Biochemist: The target is a BrnT family toxin: MRFTWNDKKRQTNLRDHRVDFADAVGVFFDDCALTTEDVDAEGEQRLVTMGRDFLDRVLIVVYTERGGDEIRLISARKASPGERKAYAGGANP

The starting nanobody, numbered sequentially along the chain, is: EVQLVESGGRLVRTGGSLRLSCAASGFVESPSSYGWFRQAPGKEREVVAAIRFSRGLIWHADSVKGRFTISRDNAKNTVYLQMNSLKPEDTAVYYCAALGPRRYEGVYHDYWGQGTQVTVSS

Predicted structure:
Amino acid sequence: MRFTWNDKKRQTNLRDHRVDFADAVGVFFDDCALTTEDVDAEGEQRLVTMGRDFLDRVLIVVYTERGGDEIRLISARKASPGERKAYAGGANP
Amino acid sequence: EVQLVESGGRLVRTGGSLRLSCAASGFVESPSSYGWFRQAPGKEREVVAAIRFSRGLIWHADSVKGRFTISRDNAKNTVYLQMNSLKPEDTAVYYCAALGPRRYEGVYHDYWGQGTQVTVSS
Repeated sequence: MRFTWNDKKRQTNLRDHRVDFADAVGVFFDDCALTTEDVDAEGEQRLVTMGRDFLDRVLIVVYTERGGDEIRLISARKASPGERKAYAGGANP
Repeated sequence: EVQLVESGGRLVRTGGSLRLSCAASGFVESPSSYGWFRQAPGKEREVVAAIRFSRGLIWHADSVKGRFTISRDNAKNTVYLQMNSLKPEDTAVYYCAALGPRRYEGVYHDYWGQGTQVTVSS
């Protein structure tokens, strides 16, 4: 499994959201993460995972899957208080 | 009581190899996910590698890919970081971290060790 991103977007995401994509990879190691599908207006599938990283944060990570073994990160941000409550209350299947 | 204890850090020469260990104890059920992090003096902490046994997922940061390997020994509740082709830039305190297996009442806990020093000389 590979995690990839656009380097310019990594830098702007870190500046604007204070989340480094390299650290955001941690959500994919969370057994309690919640994933939904989102389809944009052009029919391109994007995935949204709400999960915990190794830095005591709950993040919202938007990404695509490519080629069966690649996850391409698009954006990452800290979860809102409401999102954190939803994660804590319903995360474990 | 849950503990993660790192060991194996020492001084090695450039090009050398070293194996770090992270012993996990006190868990009712072993965590399925661990990460190795490092922090060099004056620099931000960075993720080095992570492993999720429940999904068979292993990841290494680009800076160490092909040189470092994360693994686990279930019989000993130990996570390893095999470090090969070491460079002076790998000098740092290395930390082991684990994601807590279950939450109760919505509380989620991450666990961190105290770190082990790795120094790579020219």

Structural biologist: Structures and outcomes are computed rather than measured, with each effect judged by comparing scores for predicted interfaces.

Biochemist: The first trial is R52N in the binder's CDR2. What does that arginine touch, and what happens?

Structural biologist: It forms a salt bridge with target D31, lies against F29 and hydrogen bonds to the F28 backbone. The variant scores about the same, so the start remains the current lead. Asparagine bonds to target D31 and the F29 backbone, while binder R55 takes over the salt bridge and the F28 bond, which probably compensates.

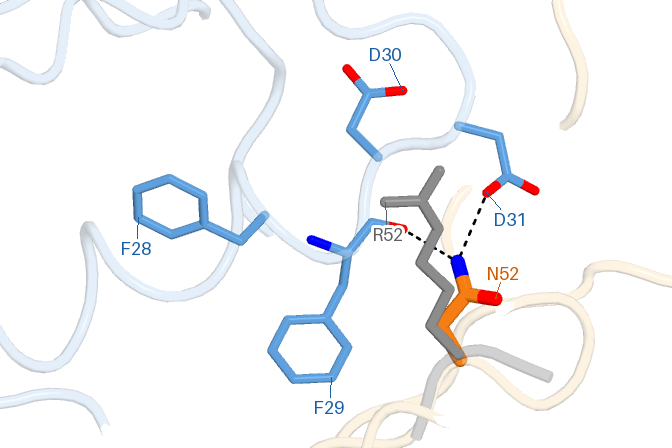
R52N beside target F28, F29, D30 and D31, with the old side chain gray, the new one orange and target residues blue. Dashes in these pictures mark polar contacts in a single prediction; only those that persist from model to model count as bonds in the text.

Biochemist: What about R52Q together with S32A in CDR1?

Structural biologist: Both original residues engage target D31, the serine through a hydrogen bond. The pair is inferior by the score. No reliable pose emerges, so weakening two partners of D31 is only a possible explanation.

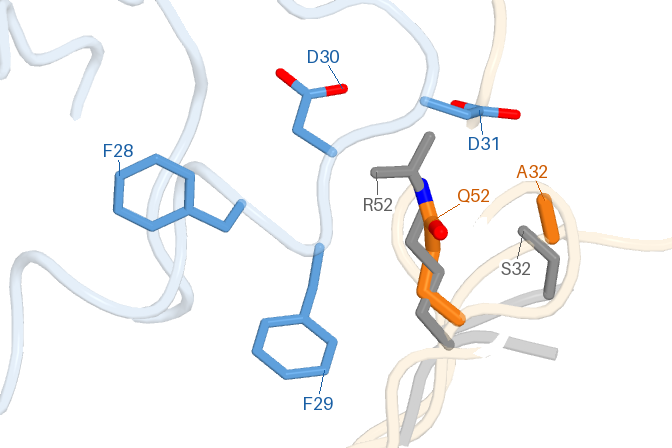
R52Q and S32A near target F28, F29, D30 and D31.

Biochemist: And S33M in CDR1 with R102L in CDR3?

Structural biologist: Binder S33 sits against target F29 and bonds to its backbone, while R102 touches target N92. This variant is far inferior by the score, and its placement is uncertain. Methionine may be too bulky for the serine's spot, but this trial cannot separate the mutations.

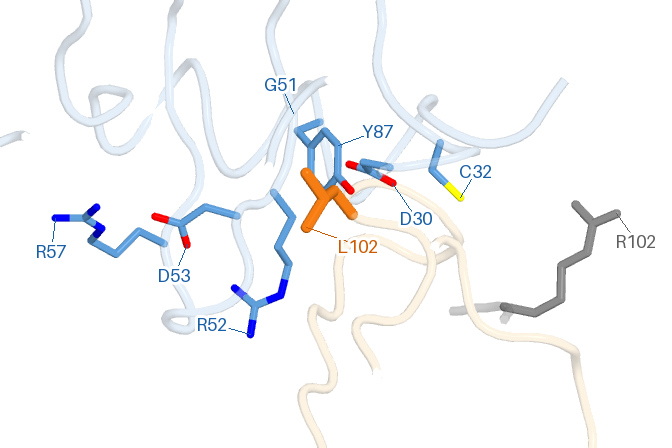
R102L, with the variant laid onto the earlier pose, near target D30, C32, R52 and Y87.

Biochemist: What does R102L do alone?

Structural biologist: Replacing just the arginine beside target N92 leaves the score essentially level. Leucine finds no stable partner, and the pose shifts, bringing binder V47 and W59 onto target F54 in place of binder F37. The arginine looks dispensable, making S33M the likelier cause of the previous drop.

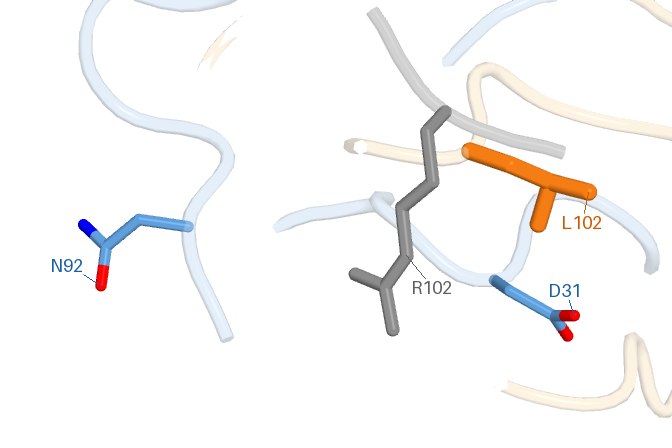
R102L with target D31 and N92.

Biochemist: How about V28T in CDR1?

Structural biologist: The valine has no lasting contact with the target. The score hardly moves, probably because threonine makes none either.

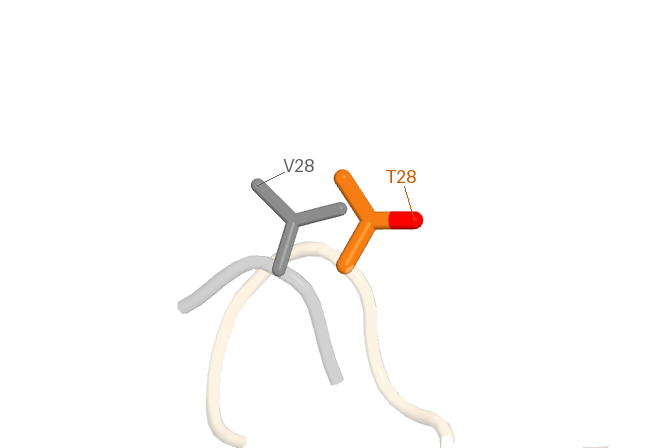
V28T, with no target residue close enough to draw.

Biochemist: What follows from I51Y in CDR2 plus L99W in CDR3?

Structural biologist: Binder I51 only grazes target F29, whereas L99 nestles against target F29, D30 and F54. By the score, the combination is inferior. Tyrosine remains marginal, and tryptophan merely brushes target F29, R52 and F54. The large ring may fit poorly where leucine did, though neither mutation is isolated.

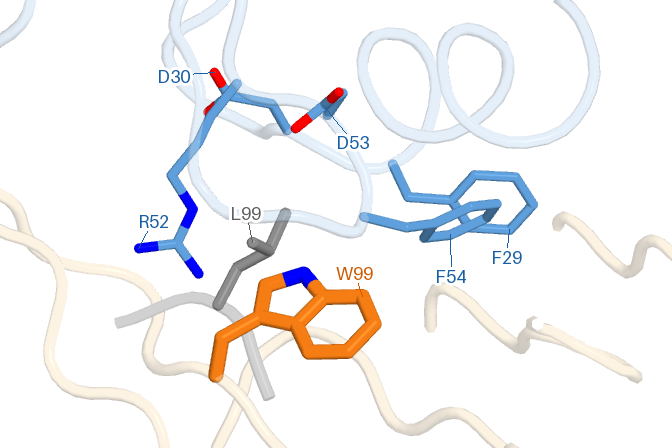
L99W among target F29, D30, R52, D53 and F54.

Biochemist: And Y34I in CDR1 with D110L in CDR3?

Structural biologist: Binder Y34 skims target F54. Binder D110 forms a salt bridge with target R52, touches F54 and bonds to the D56 backbone, despite the nearby negative charges of D53 and D56. The variant is inferior by the score, so the start is still the current lead. Isoleucine has no steady partner, leucine only rests on target D56, and binder W112 loses its bond to the target F54 backbone. The lost polar contacts may outweigh any relief from repulsion, although Y34I could contribute.

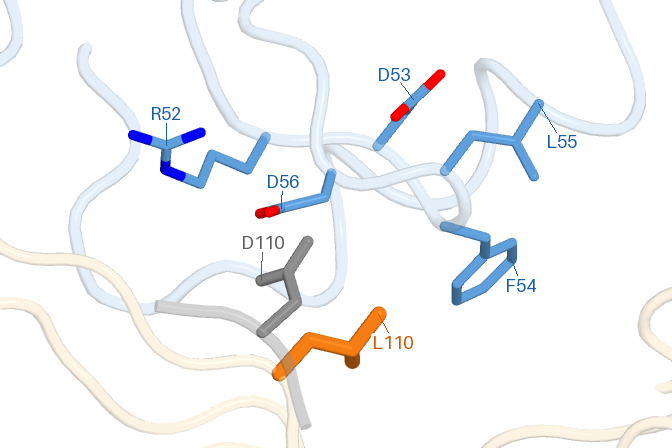
D110L beside target R52, D53, F54, L55 and D56.

Biochemist: What happens with Y108L in CDR3?

Structural biologist: The tyrosine lies against target R52 and Y87. Its replacement is superior by the score, and this design becomes the current lead. Leucine keeps the R52 contact and gives up Y87, while the backbone of binder R102 gains a hydrogen bond to target R52. A smaller hydrophobic side chain may let the loop settle better around that arginine.

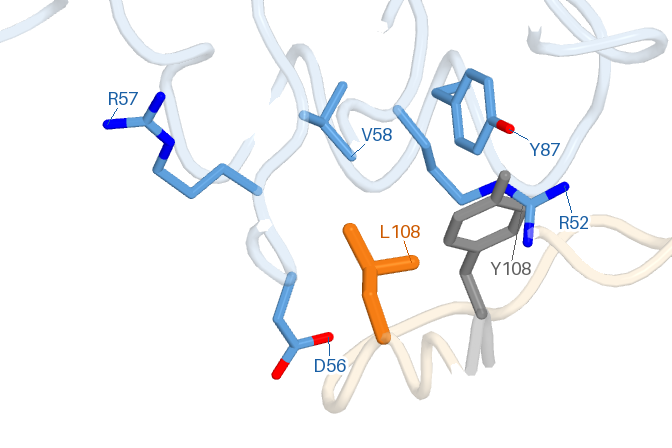
Y108L, with the old binder laid onto the new pose, near target R52, D56 and Y87.

Biochemist: With Y108L carried forward, what do L99Q and H109F do in CDR3?

Structural biologist: Binder L99 contacts target F29, D30 and F54, and the H109 backbone bonds to target D56. The pair is superior by the score, so both join the current lead. The pose shifts: glutamine bonds to the backbones of target F29 and D31 and lies against D30 and D31. Phenylalanine meets target F54, as do binder V47 and W59, while binder F37 lets go. Plausibly, an amide suits the exposed backbone and an aromatic ring suits F54, but neither mutation can be credited alone.

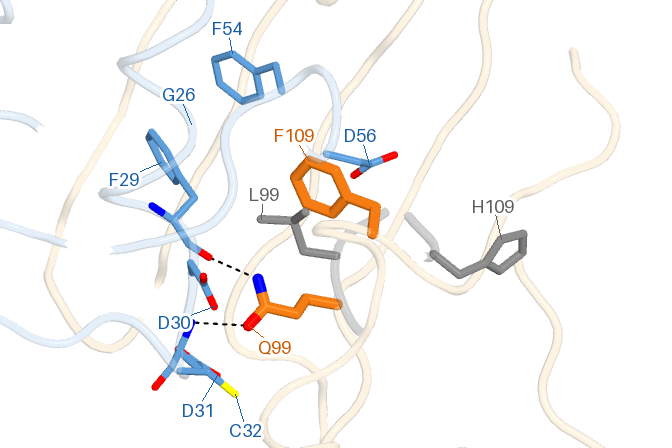
L99Q and H109F with target F29, D30, D31, F54 and D56.

Biochemist: On that background, what about R103S in CDR3?

Structural biologist: The arginine leans on target C32. The variant is comparable by the score and is not kept. Serine still touches C32 and bonds to target D30, while binder Q99 trades its bond to the target F29 backbone for one to D30. Those changes may balance out.

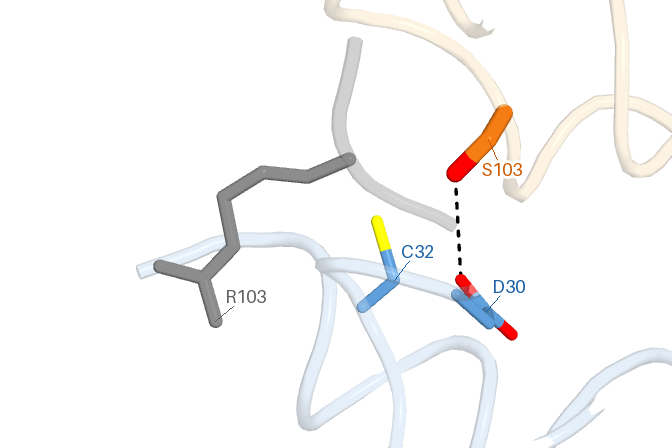
R103S, with the old binder laid onto the new pose, beside target D30 and C32.

Biochemist: And P101K with E105S, in the same loop?

Structural biologist: The proline has no stable contact, and the binder's E105 backbone bonds to target R52. The score is about unchanged. Lysine forms a salt bridge with target D31, but binder S32 loses its bond there and S105 holds nothing steadily, so the gain may simply be offset.

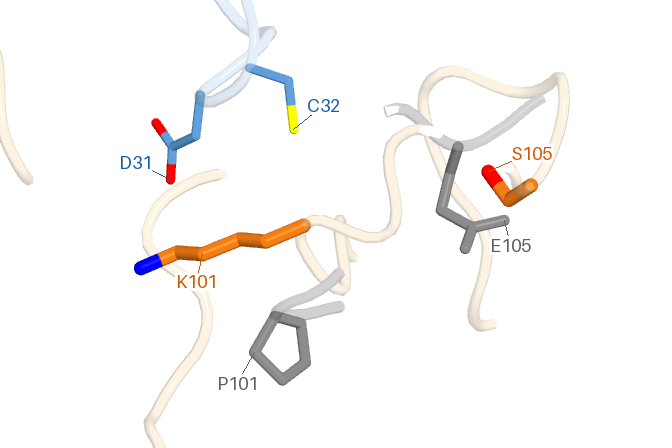
E105S and P101K with target D31 and C32.

Biochemist: What does Y104G do?

Structural biologist: This CDR3 tyrosine only brushes target N92. Removing the ring makes no real difference to the score. Glycine just grazes target Y87, suggesting a peripheral position.

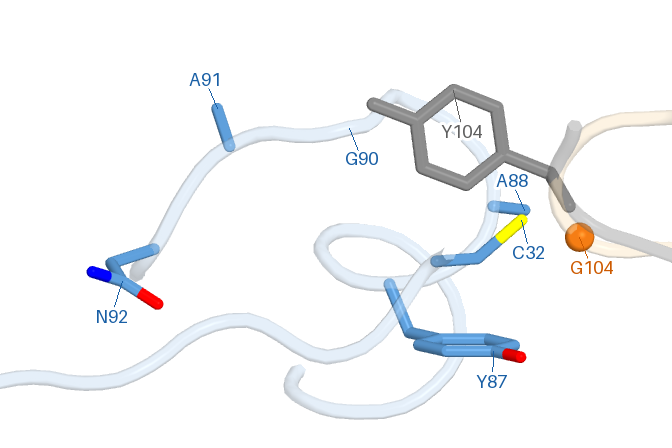
Y104G near target C32, Y87 and N92.

Biochemist: How does V107R fare?

Structural biologist: This CDR3 valine rests against target D56. The variant is on a par with the current lead. Arginine touches D56 too, without forming a salt bridge, so its charge seems to add little. Elsewhere, binder R55 pairs with target E65.

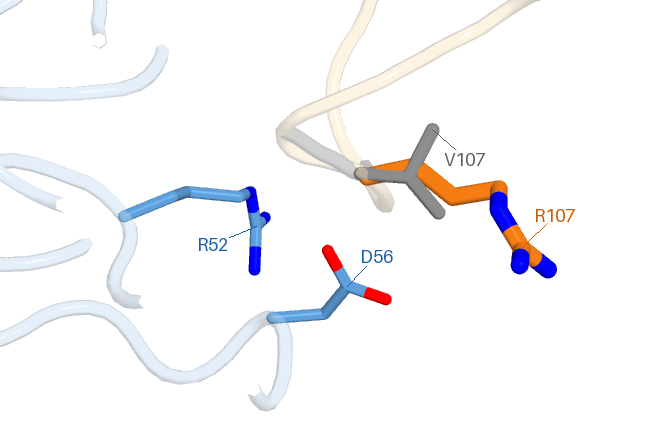
V107R beside target R52 and D56.

Biochemist: And G106S, next door?

Structural biologist: The glycine's backbone bonds to target R52. The score stays much the same. Serine preserves that bond, presumably because it needs only the main chain.

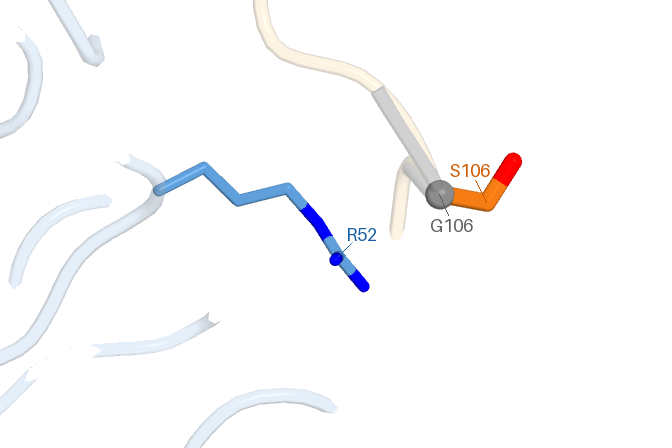
G106S with target R52.

Biochemist: What about G56S in CDR2?

Structural biologist: This glycine scarcely reaches target M1. The variant is neither superior nor inferior by the score. Serine's contact is equally faint, which probably explains the indifference.

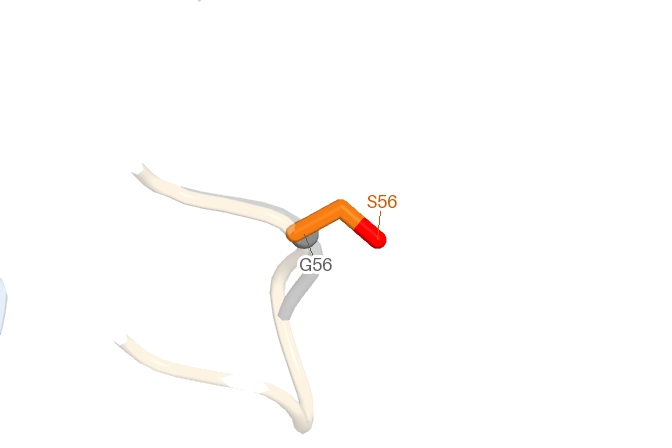
G56S, with no target residue near enough to show.

Biochemist: What comes of E105H with G106Y in CDR3?

Structural biologist: Both original residues bond to target R52 through their backbones. The result is roughly a tie, and the current lead stands. Histidine keeps its bond, while tyrosine loses its own and only skims target R52 and D56. Binder R55 pairs with target E65 and binder W59 reaches target A22, but both contacts also appear with G56S without benefit, so they don't clearly explain why the loss is tolerated.

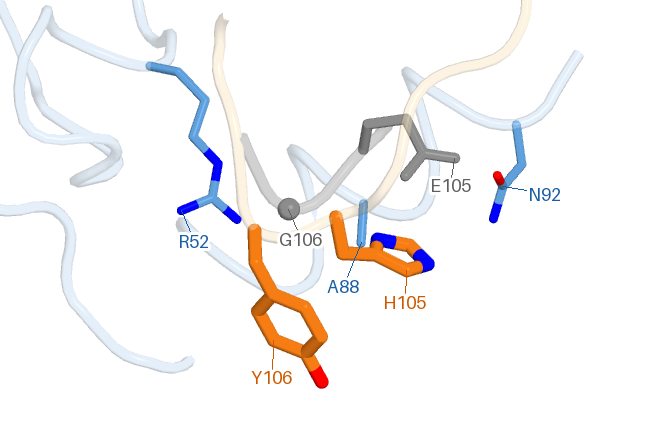
E105H and G106Y near target R52, A88 and N92.

Biochemist: Which design is best overall?

Structural biologist: The one carrying L99Q, Y108L and H109F. It is far superior to the start by the score, and its interface is predicted with confidence: EVQLVESGGRLVRTGGSLRLSCAASGFVESPSSYGWFRQAPGKEREVVAAIRFSRGLIWHADSVKGRFTISRDNAKNTVYLQMNSLKPEDTAVYYCAAQGPRRYEGVLFDYWGQGTQVTVSS

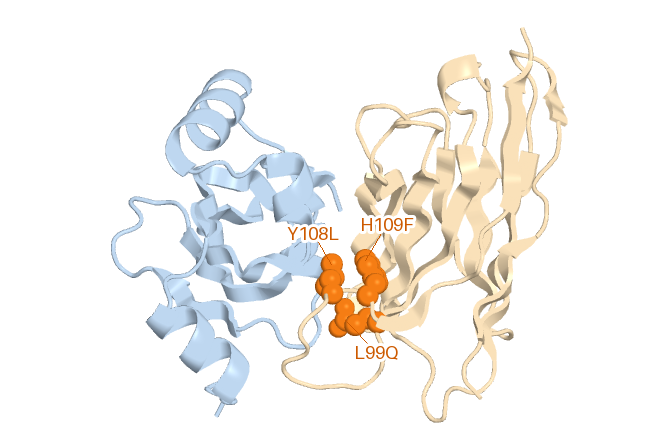
The whole final complex, with the target pale blue, the binder pale orange and side chains that differ from the start as orange spheres.

Biochemist: So what does this target want from a binder?

Structural biologist: The predictions favor hydrophobic cover for target F29 and F54. Binder A50 and W59 touch both, L57 covers F29, and V47 and F109 meet F54. The target's F28 to D31 stretch also takes polar partners: small serines at binder positions 32 and 33, arginine or asparagine at 52, and glutamine at 99, whose benefit is seen only together with F109. Around target R52 and D56, the predictions favor CDR3 backbone hydrogen bonds and leucine over tyrosine at binder position 108.

The mutations to avoid, with the caution that each comes from a paired trial, are a bulky residue at binder 33, tryptophan at 99, leucine for the aspartate at 110, and changing both S32 and R52. Substitutions along binder 101 to 107 make little difference, even when they add a predicted salt bridge.